The target was TsaE from Eubacteriales, a protein of tRNA threonylcarbamoyladenosine biosynthesis. The site comprised a β-strand, its flanking loops and a neighbouring helix.

Target sequence: MQWRYTSYSPEDTRKLGLALGRVLTGGDVVCLRGGLGAGKTALAQGIGEGLGLGVPVTSPTFTLIQEYHGRIAEDGPEKNRGEKNENERGVKEGKEDRSEDFKVVHMDFYRLTQPQEAEVIGVSDFFQEDTLVLIEWPDIIEDILPAERLDIRIEGDGEEPRRFTLSADSDEWVRRWQGLGGGIYEVSGN

Starting minibinder, 66 residues: MRYLAKIVVSLEREGVEQRHTSPVPIESDGGDLEPKVDRAVEEYVASFDPLRDFITGVEVEVFEIN

Structure prediction before any mutation:
């Protein structure tokens, strides 16, 4: 199944990231595909903002794996009280379906030249139900990516609009996109 | 001989605890492995911003690779 979004500005890309950040959770793997300057890191930054990370998601030049060990809150109106909407009812229901304590991991394989290096450092160990993984430049590790993932391909360069194609093999994403709006639309199978 | 140094830097940036991992390939035929690993660690640590990144730990693991 595929969804499309067109971004005419950095703000539009940020809005897509915010929307994704509100529906992503532990166990998700998101692959960001596109050339240099396509907007992969800007999208990852918007996702981090939508998750409430409290810091920008970045791609430091030499870092392959960046783990954020701050707690990701499913924030309601009480987010400024720390853990958010952790009242007794919300905490009980959110633990299995929307883990409040899921980890966020950002990976950038731009500099990786040998795929076995990813295996040695344990990249696939991060594909866990309590961990959200965002991956830039995933092609070199294609063979170890989980089948259950969200693929986001970004097309366009320079000052042109960016076209985002979001692809997943699970119908779960239909439910996640409902009510988001903002120009995200499903592409029929034709 | 080929080795991979897995370097992990633990830090706090803007109140959020983070771990950063870099793999560094190293070629060594003997007694120069330790100084090469030390240099790789120093270079990676130097890539962080000393004004914003409060480094709380550095770990390294070295693997022989085929």
């Amino acid at each position: 199944m595929q969804w499309r979004y067109t971004s005419y500005s950095p703000e539009d890309t940020r809005k897509l990231g915010l929307a994704l950040g509100r529906v992503l959770t532990g166990g998700d793997v998101v692959c960001l595909r596109g050339g240099l300057g396509a907007g992969k890191t800007a999208l990852a930054q918007g996702i981090g903002e939508g998750l409430g990370l409290g810091v920008p998601v970045t791609s430091p030049t030499f870092t392959l794996i960046q783990e954020y060990h701050g707690r990701i809150a499913e924030d309601g109106p009480e987010k400024n009280r720390g853990e958010k909407n952790e009242n007794e009812r919300g905490v009980k229901e959110g633990k299995e379906d929307r883990s409040e304590d899921f980890k966020v991991v950002h990976m950038d394989f731009y500099r990786l030249t040998q795929p076995q290096e990813a295996e040695v450092i344990g990249v696939s160990d991060f594909f866990q139900e309590d961990t959200l993984v965002l991956i830039e430049w995933p092609d070199i590790i294609e063979d170890i990516l989980p089948a259950e993932r969200l693929d986001i391909r970004i097309e366009g360069d320079g000052e042109e609009p960016r076209r985002f194609t979001l692809s997943a093999d699970s119908d779960e994403w239909v439910r996640r996109w409902q009510g988001l709006g903002g120009g995200i639309y499903e592409v029929s199978g034709n | 001989m080929r080795y991979l140094a897995k370097i992990v830097v633990s830090l706090e940036r803007e109140g959020v605890e983070q771990r950063h991992t870099s793999p560094v390939p190293i070629e060594s035929d003997g007694g120069d492995l330790e100084p090469k690993v030390d240099r790789a660690v120093e270079e990676y640590v130097a890539s962080f911003d000393p004004l914003r990144d409060f480094i709380t730990g550095v770990e390294v693991e070295v693997f022989e690779i085929n």

All structures and binding outcomes were computed rather than measured in the laboratory.

In the starting model, the binder's second strand paired with target Leu64 to His69 through backbone hydrogen bonds. Binder Leu4, Lys6 and Phe63 met the target helix, while binder Tyr44 lay against target Phe62 and Thr63. Each round changed the parent sequence, meaning the best binder design to that point.

## Round 1

Incorporating Val16→Tyr/Thr21→Ser reduced predicted affinity, and the pair was discarded. On the binder's second strand, Val16 had touched only target Val55, whereas tyrosine spread over the surrounding loops and hydrogen-bonded to target Asp97 and Ser99. Binder Ser21 kept the backbone pairing and reached target Ile121. These added contacts did not explain the decline.

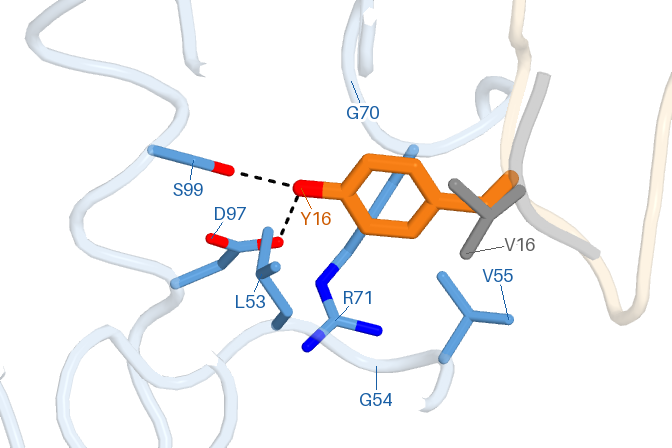
Val16→Tyr, with the old side chain gray, the new one orange and target residues, including Val55, Asp97 and Ser99, blue. The close-ups each come from a single predicted structure, whose polar contacts are dashed; the text counts only contacts that most of the models share.

## Round 2

His20→Phe/Tyr44→Phe made for a worse predicted binder than the parent sequence. Binder His20, on the second strand, and Tyr44, on the helix, had both hydrogen-bonded to target Thr63. The phenylalanines still packed against the target but lacked the polar groups for these bonds, a plausible cause of the loss.

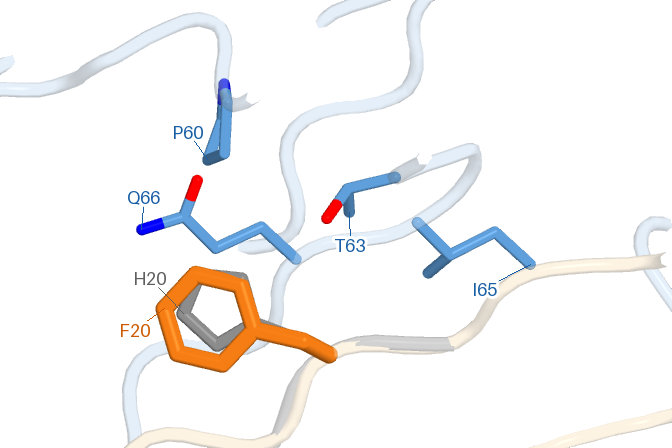
His20→Phe beside target Pro60, Thr63, Ile65 and Gln66.

## Round 3

For Glu14→Tyr/Glu17→Arg, computed affinity was similar to that of the parent sequence, which was retained. Binder Tyr14 turned a glancing loop contact into packing against target Val55 and Pro56. Binder Arg17 extended the backbone pairing from target His69 to Gly70 and reached Arg71 and Ile72, without net benefit.

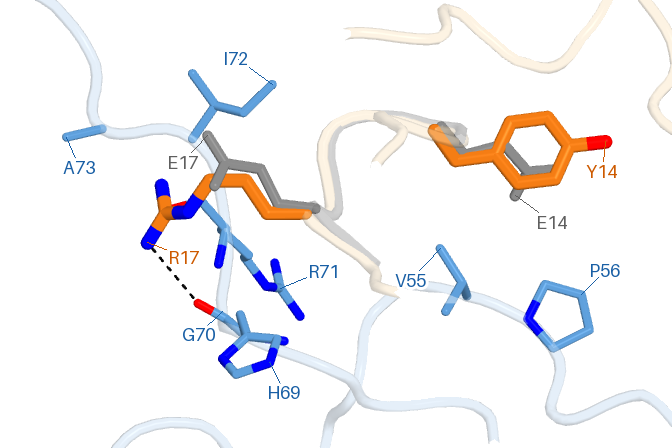
Glu14→Tyr/Glu17→Arg near target Val55, Pro56 and His69 to Ala73.

## Round 4

Introducing Pro23→Ala/Phe63→Trp left predicted affinity about level, and the parent sequence stood. Binder Pro23, on the second strand, had rested on target Leu64 and Ile121, which the smaller alanine only grazed. On the third strand, tryptophan met target Val120 just as phenylalanine had.

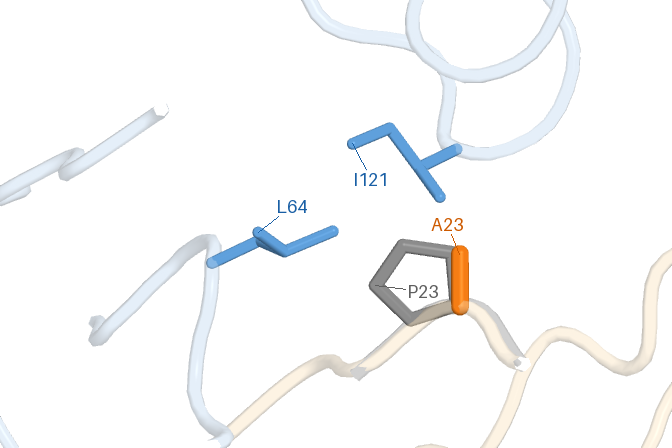
Pro23→Ala beside target Leu64 and Ile121.

## Round 5

Gln18→Ala/Thr21→Tyr was a large setback for predicted binding. Alanine could not make binder Gln18's hydrogen bond to target Gln66. Binder Tyr21 reached target Ile65, Ile121 and Phe126 and bonded to Glu67, which lost its salt bridge to binder Arg19. Either change could have been responsible.

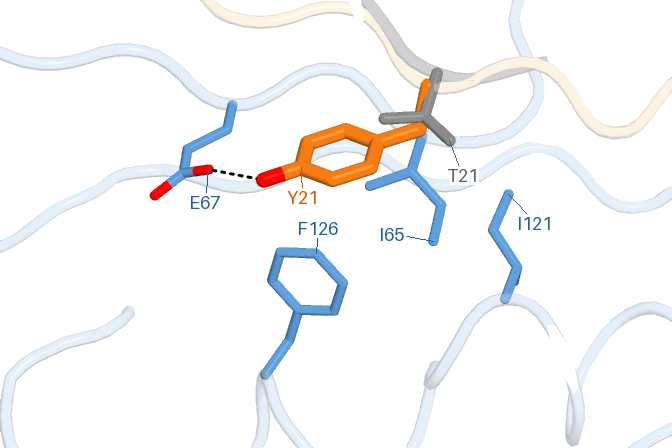
Thr21→Tyr among target Ile65, Glu67, Ile121 and Phe126.

## Round 6

The Arg19→Phe/Tyr44→Phe variant was predicted to bind about as well as the parent sequence and was not adopted. Binder Phe19 gave up the salt bridge to target Glu67 but kept the pairing and packing, suggesting that the charge was dispensable. Binder Phe44 again lacked the bond to target Thr63, hinting that His20→Phe had been the costlier change in round 2.

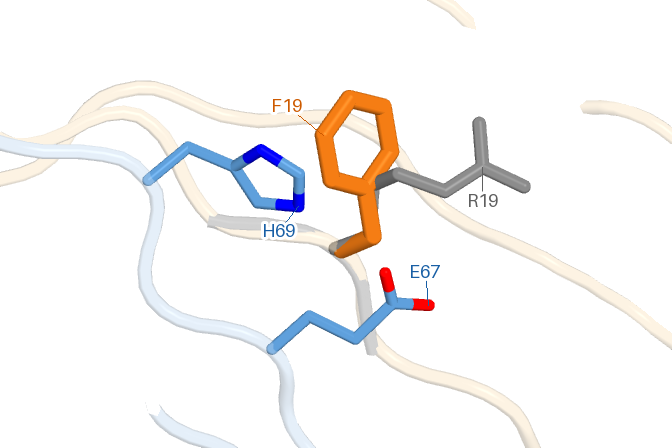
Arg19→Phe against target Glu67 and His69.

## Round 7

Incorporating Arg2→Lys/Thr21→Arg sharply reduced predicted affinity. Binder position 2 made no lasting contact with either residue. Binder Arg21 occupied the same patch as the earlier tyrosine and took over Arg19's salt bridge to target Glu67, while binder Lys6 lost its hydrogen bond to the target Ile121 backbone. Bulk at position 21 probably disturbed neighbouring interactions.

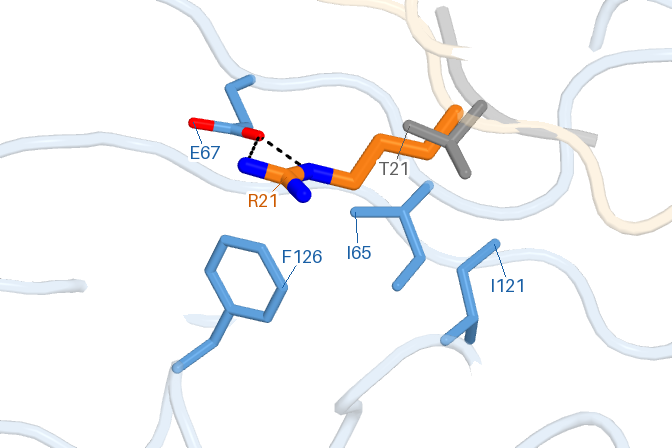
Thr21→Arg among target Ile65, Glu67, Ile121 and Phe126.

## Round 8

Glu17→Arg/Pro23→Ala made for a better predicted binder, which became the parent sequence. Where binder Glu17 had paired only with target His69, arginine also paired with Gly70 and packed against His69. Binder Ala23 retained contact with target Ile121. The longer pairing may have helped, but each change had appeared in a neutral variant, so neither could be credited alone.

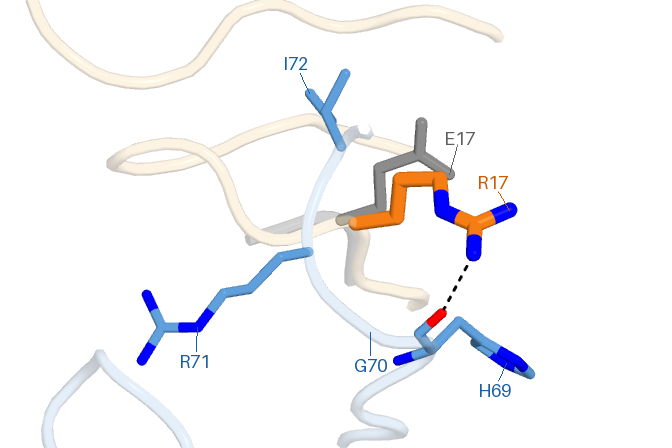
Glu17→Arg alongside target His69 to Ile72.

## Round 9

For Leu4→Phe/Arg17→Glu, computed affinity was far lower than for the new parent sequence. Binder Phe4, on the first strand, added contact with target Gln116, but Glu17 no longer paired with target Gly70. Binder Lys6 lost its hydrogen bond, and binder Glu12 and Gly15 released target Ile72. Both ends of the interface apparently suffered.

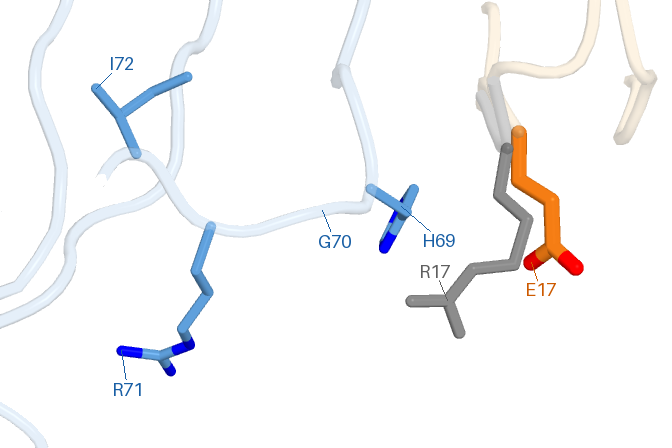
Arg17→Glu alongside target His69 to Ile72.

## Round 10

Introducing Glu14→Lys/Ile65→Leu into the binder's loops roughly preserved modelled affinity, and neither change was kept. Position 14 touched target Val55 with either charge, as might be expected beside a nonpolar residue. Binder Leu65 only brushed target Gln116, against which isoleucine had packed.

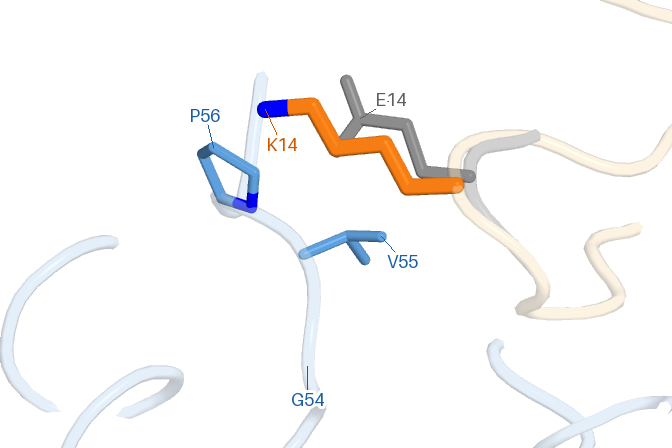
Glu14→Lys near target Gly54, Val55 and Pro56.

## Round 11

Gln18→Met/Ile65→Met was a gain for predicted binding, and both changes entered the parent sequence. Binder Met18 stayed against target Tyr68 without glutamine's bond to target Gln66, and binder His20 switched its hydrogen bond from target Thr63 to Gln66. Binder Met65 reached target Val120 as well as Gln116. Flexible nonpolar side chains may have fitted these surfaces better, although their contributions were not separated.

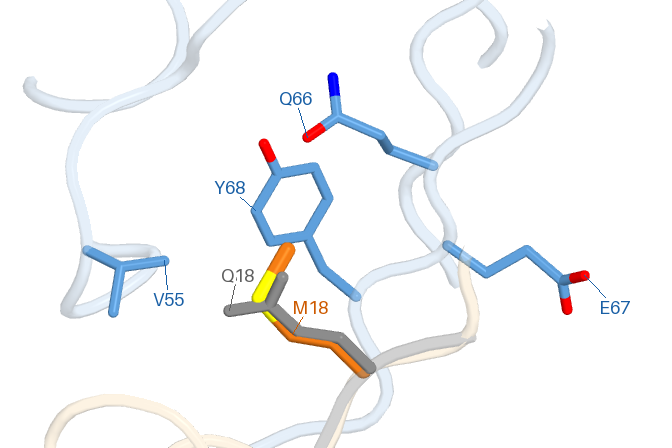
Gln18→Met beside target Val55, Gln66, Glu67 and Tyr68.

## Round 12

The Arg17→Leu/Pro25→Lys variant was predicted to bind about as well as the parent sequence, which stayed in place. Binder Leu17 still paired with target His69 and Gly70, so that pairing did not require arginine. Further along the strand, Lys25 gained a salt bridge to target Glu117 and a hydrogen bond to Thr113, while binder Ala23 lost its packing against target Ile121.

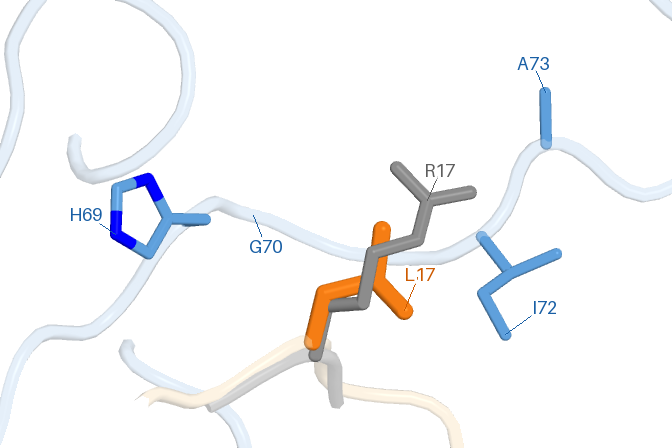
Arg17→Leu near target His69, Gly70, Ile72 and Ala73.

## Round 13

Incorporating Glu12→Ile/Arg17→Tyr did not appreciably alter predicted affinity, and the pair was set aside. On the binder's first strand, isoleucine lay against target Ile72 as glutamate had. Binder Tyr17 maintained the pairing and also touched Ile72, so a more hydrophobic surface there brought no evident advantage.

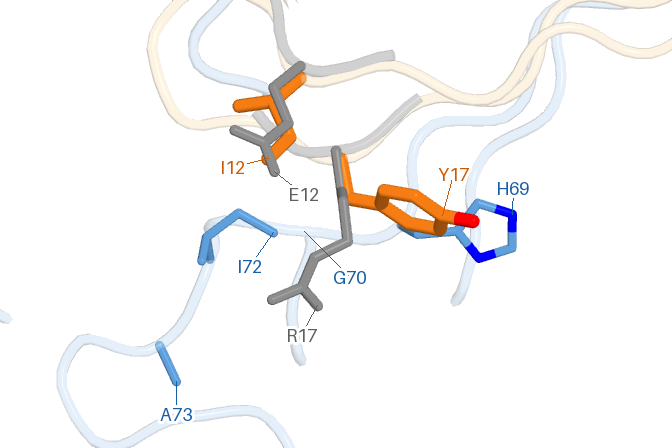
Glu12→Ile/Arg17→Tyr near target His69, Gly70, Ile72 and Ala73.

## Round 14

Glu14→Asp/Met65→Leu made for an essentially unchanged predicted binder and was not carried forward. The shorter binder Asp14 still reached target Val55. Binder Leu65 kept target Gln116 but lost Val120, suggesting that methionine's extra contact was not essential.

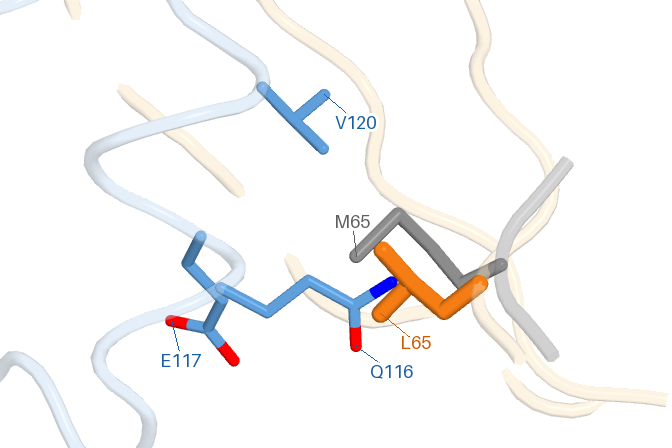
Met65→Leu beside target Gln116, Glu117 and Val120.

## Round 15

For Arg17→Tyr/Gly30→Leu, computed affinity was similar, and the parent sequence was retained. Binder Tyr17 reproduced arginine's pairing with target His69 and Gly70 and its packing against His69. Binder loop position 30 had no persistent target contact before or after.

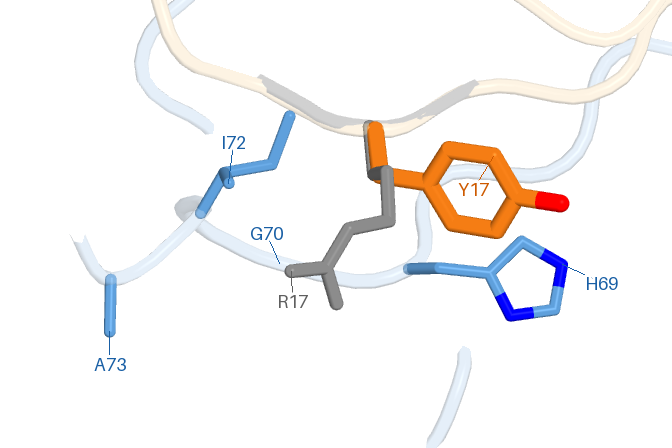
Arg17→Tyr near target His69, Gly70, Ile72 and Ala73.

## Round 16

Introducing Lys6→Trp/Glu12→Phe into the binder's first strand greatly lowered predicted affinity. Tryptophan still touched target Ile121 but did not replace lysine's hydrogen bond to its backbone, and binder Phe12 scarcely reached target Ile72. The same bond had vanished in rounds 7 and 9, which suggested that it mattered, though it was never tested alone.

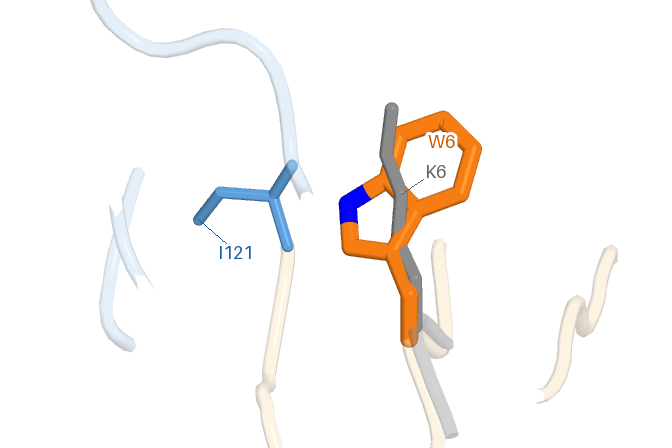
Lys6→Trp against target Ile121.

## Round 17

Glu14→Tyr/Met65→Gln was about neutral for predicted binding and was not adopted. Binder Tyr14 added target Pro56 to the existing Val55 contact, while the polar Gln65 largely withdrew from the target helix. Either both loop positions were permissive or their effects cancelled.

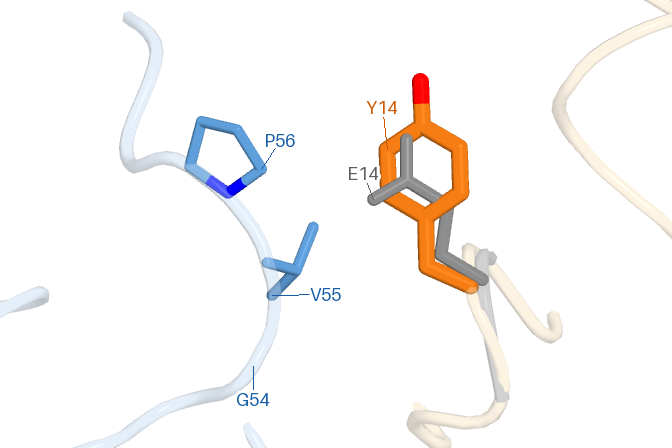
Glu14→Tyr near target Gly54, Val55 and Pro56.

## Round 18

The Arg13→Gly/Met18→Pro variant was predicted to bind far worse than the parent sequence. Binder Arg13 had made only marginal contacts, and Pro18 still met target Tyr68. However, binder Glu12 and Gly15 lost target Ile72, and binder Glu14 lost target Val55. Glycine is flexible and proline lacks a backbone NH, so they may have destabilised the hairpin formed by the binder's first two strands.

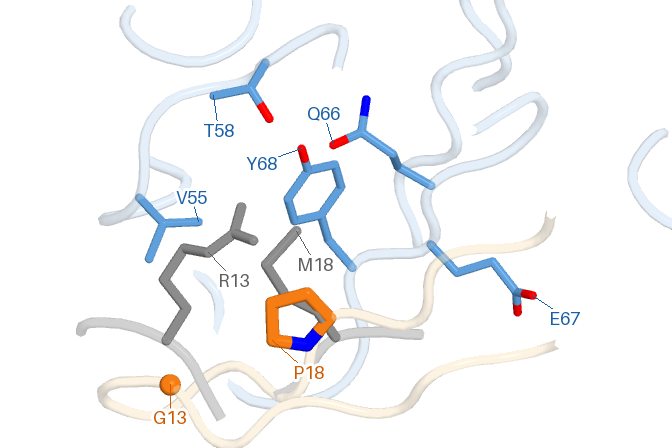
Arg13→Gly/Met18→Pro near target Val55, Thr58 and Gln66 to Tyr68.

## Final design and predicted preferences

The best design came from round 11 and carried Glu17→Arg/Gln18→Met/Pro23→Ala/Ile65→Met. It was predicted to bind better than the start, with a confidently modelled interface.

Final sequence: MRYLAKIVVSLEREGVRMRHTSAVPIESDGGDLEPKVDRAVEEYVASFDPLRDFITGVEVEVFEMN

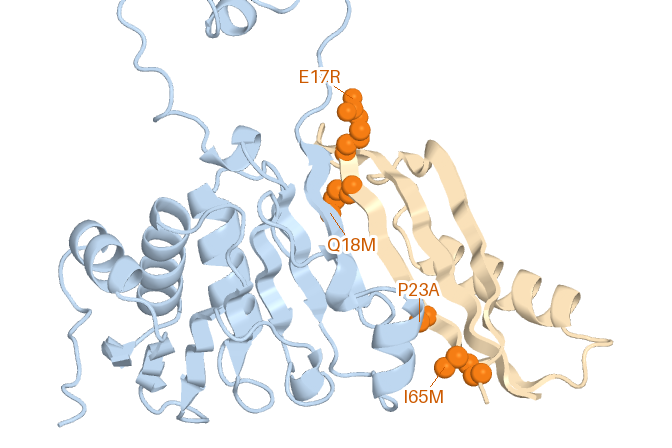
The final complex, with the target pale blue, the binder pale orange and side chains differing from the start as orange spheres.

The predictions favoured a binder strand whose positions 17, 19 and 21 paired with the target backbone from Leu64 to Gly70, extended by binder Gly15 bonding to target Ile72. Arginine, leucine or tyrosine served at position 17, arginine or phenylalanine at 19, and compact threonine at 21. Around this pairing, they favoured binder Met18 against target Tyr68, a hydrogen-bonding His20 near target Thr63 and Gln66, and Lys6 donating to the target Ile121 backbone. Nonpolar binder Leu4, Ala23, Phe63 and Met65 covered the target helix, although position 65, like 14, tolerated varied side chains.

The predictions disfavoured binders with bulky residues at 21, aromatic replacements at 4, 6 or 20, or strand-breaking residues in the hairpin. Because changes came in pairs, these assignments remained inferences. Overall, preserving the backbone pairing and nearby hydrogen bonds appeared to matter more than adding side-chain contacts.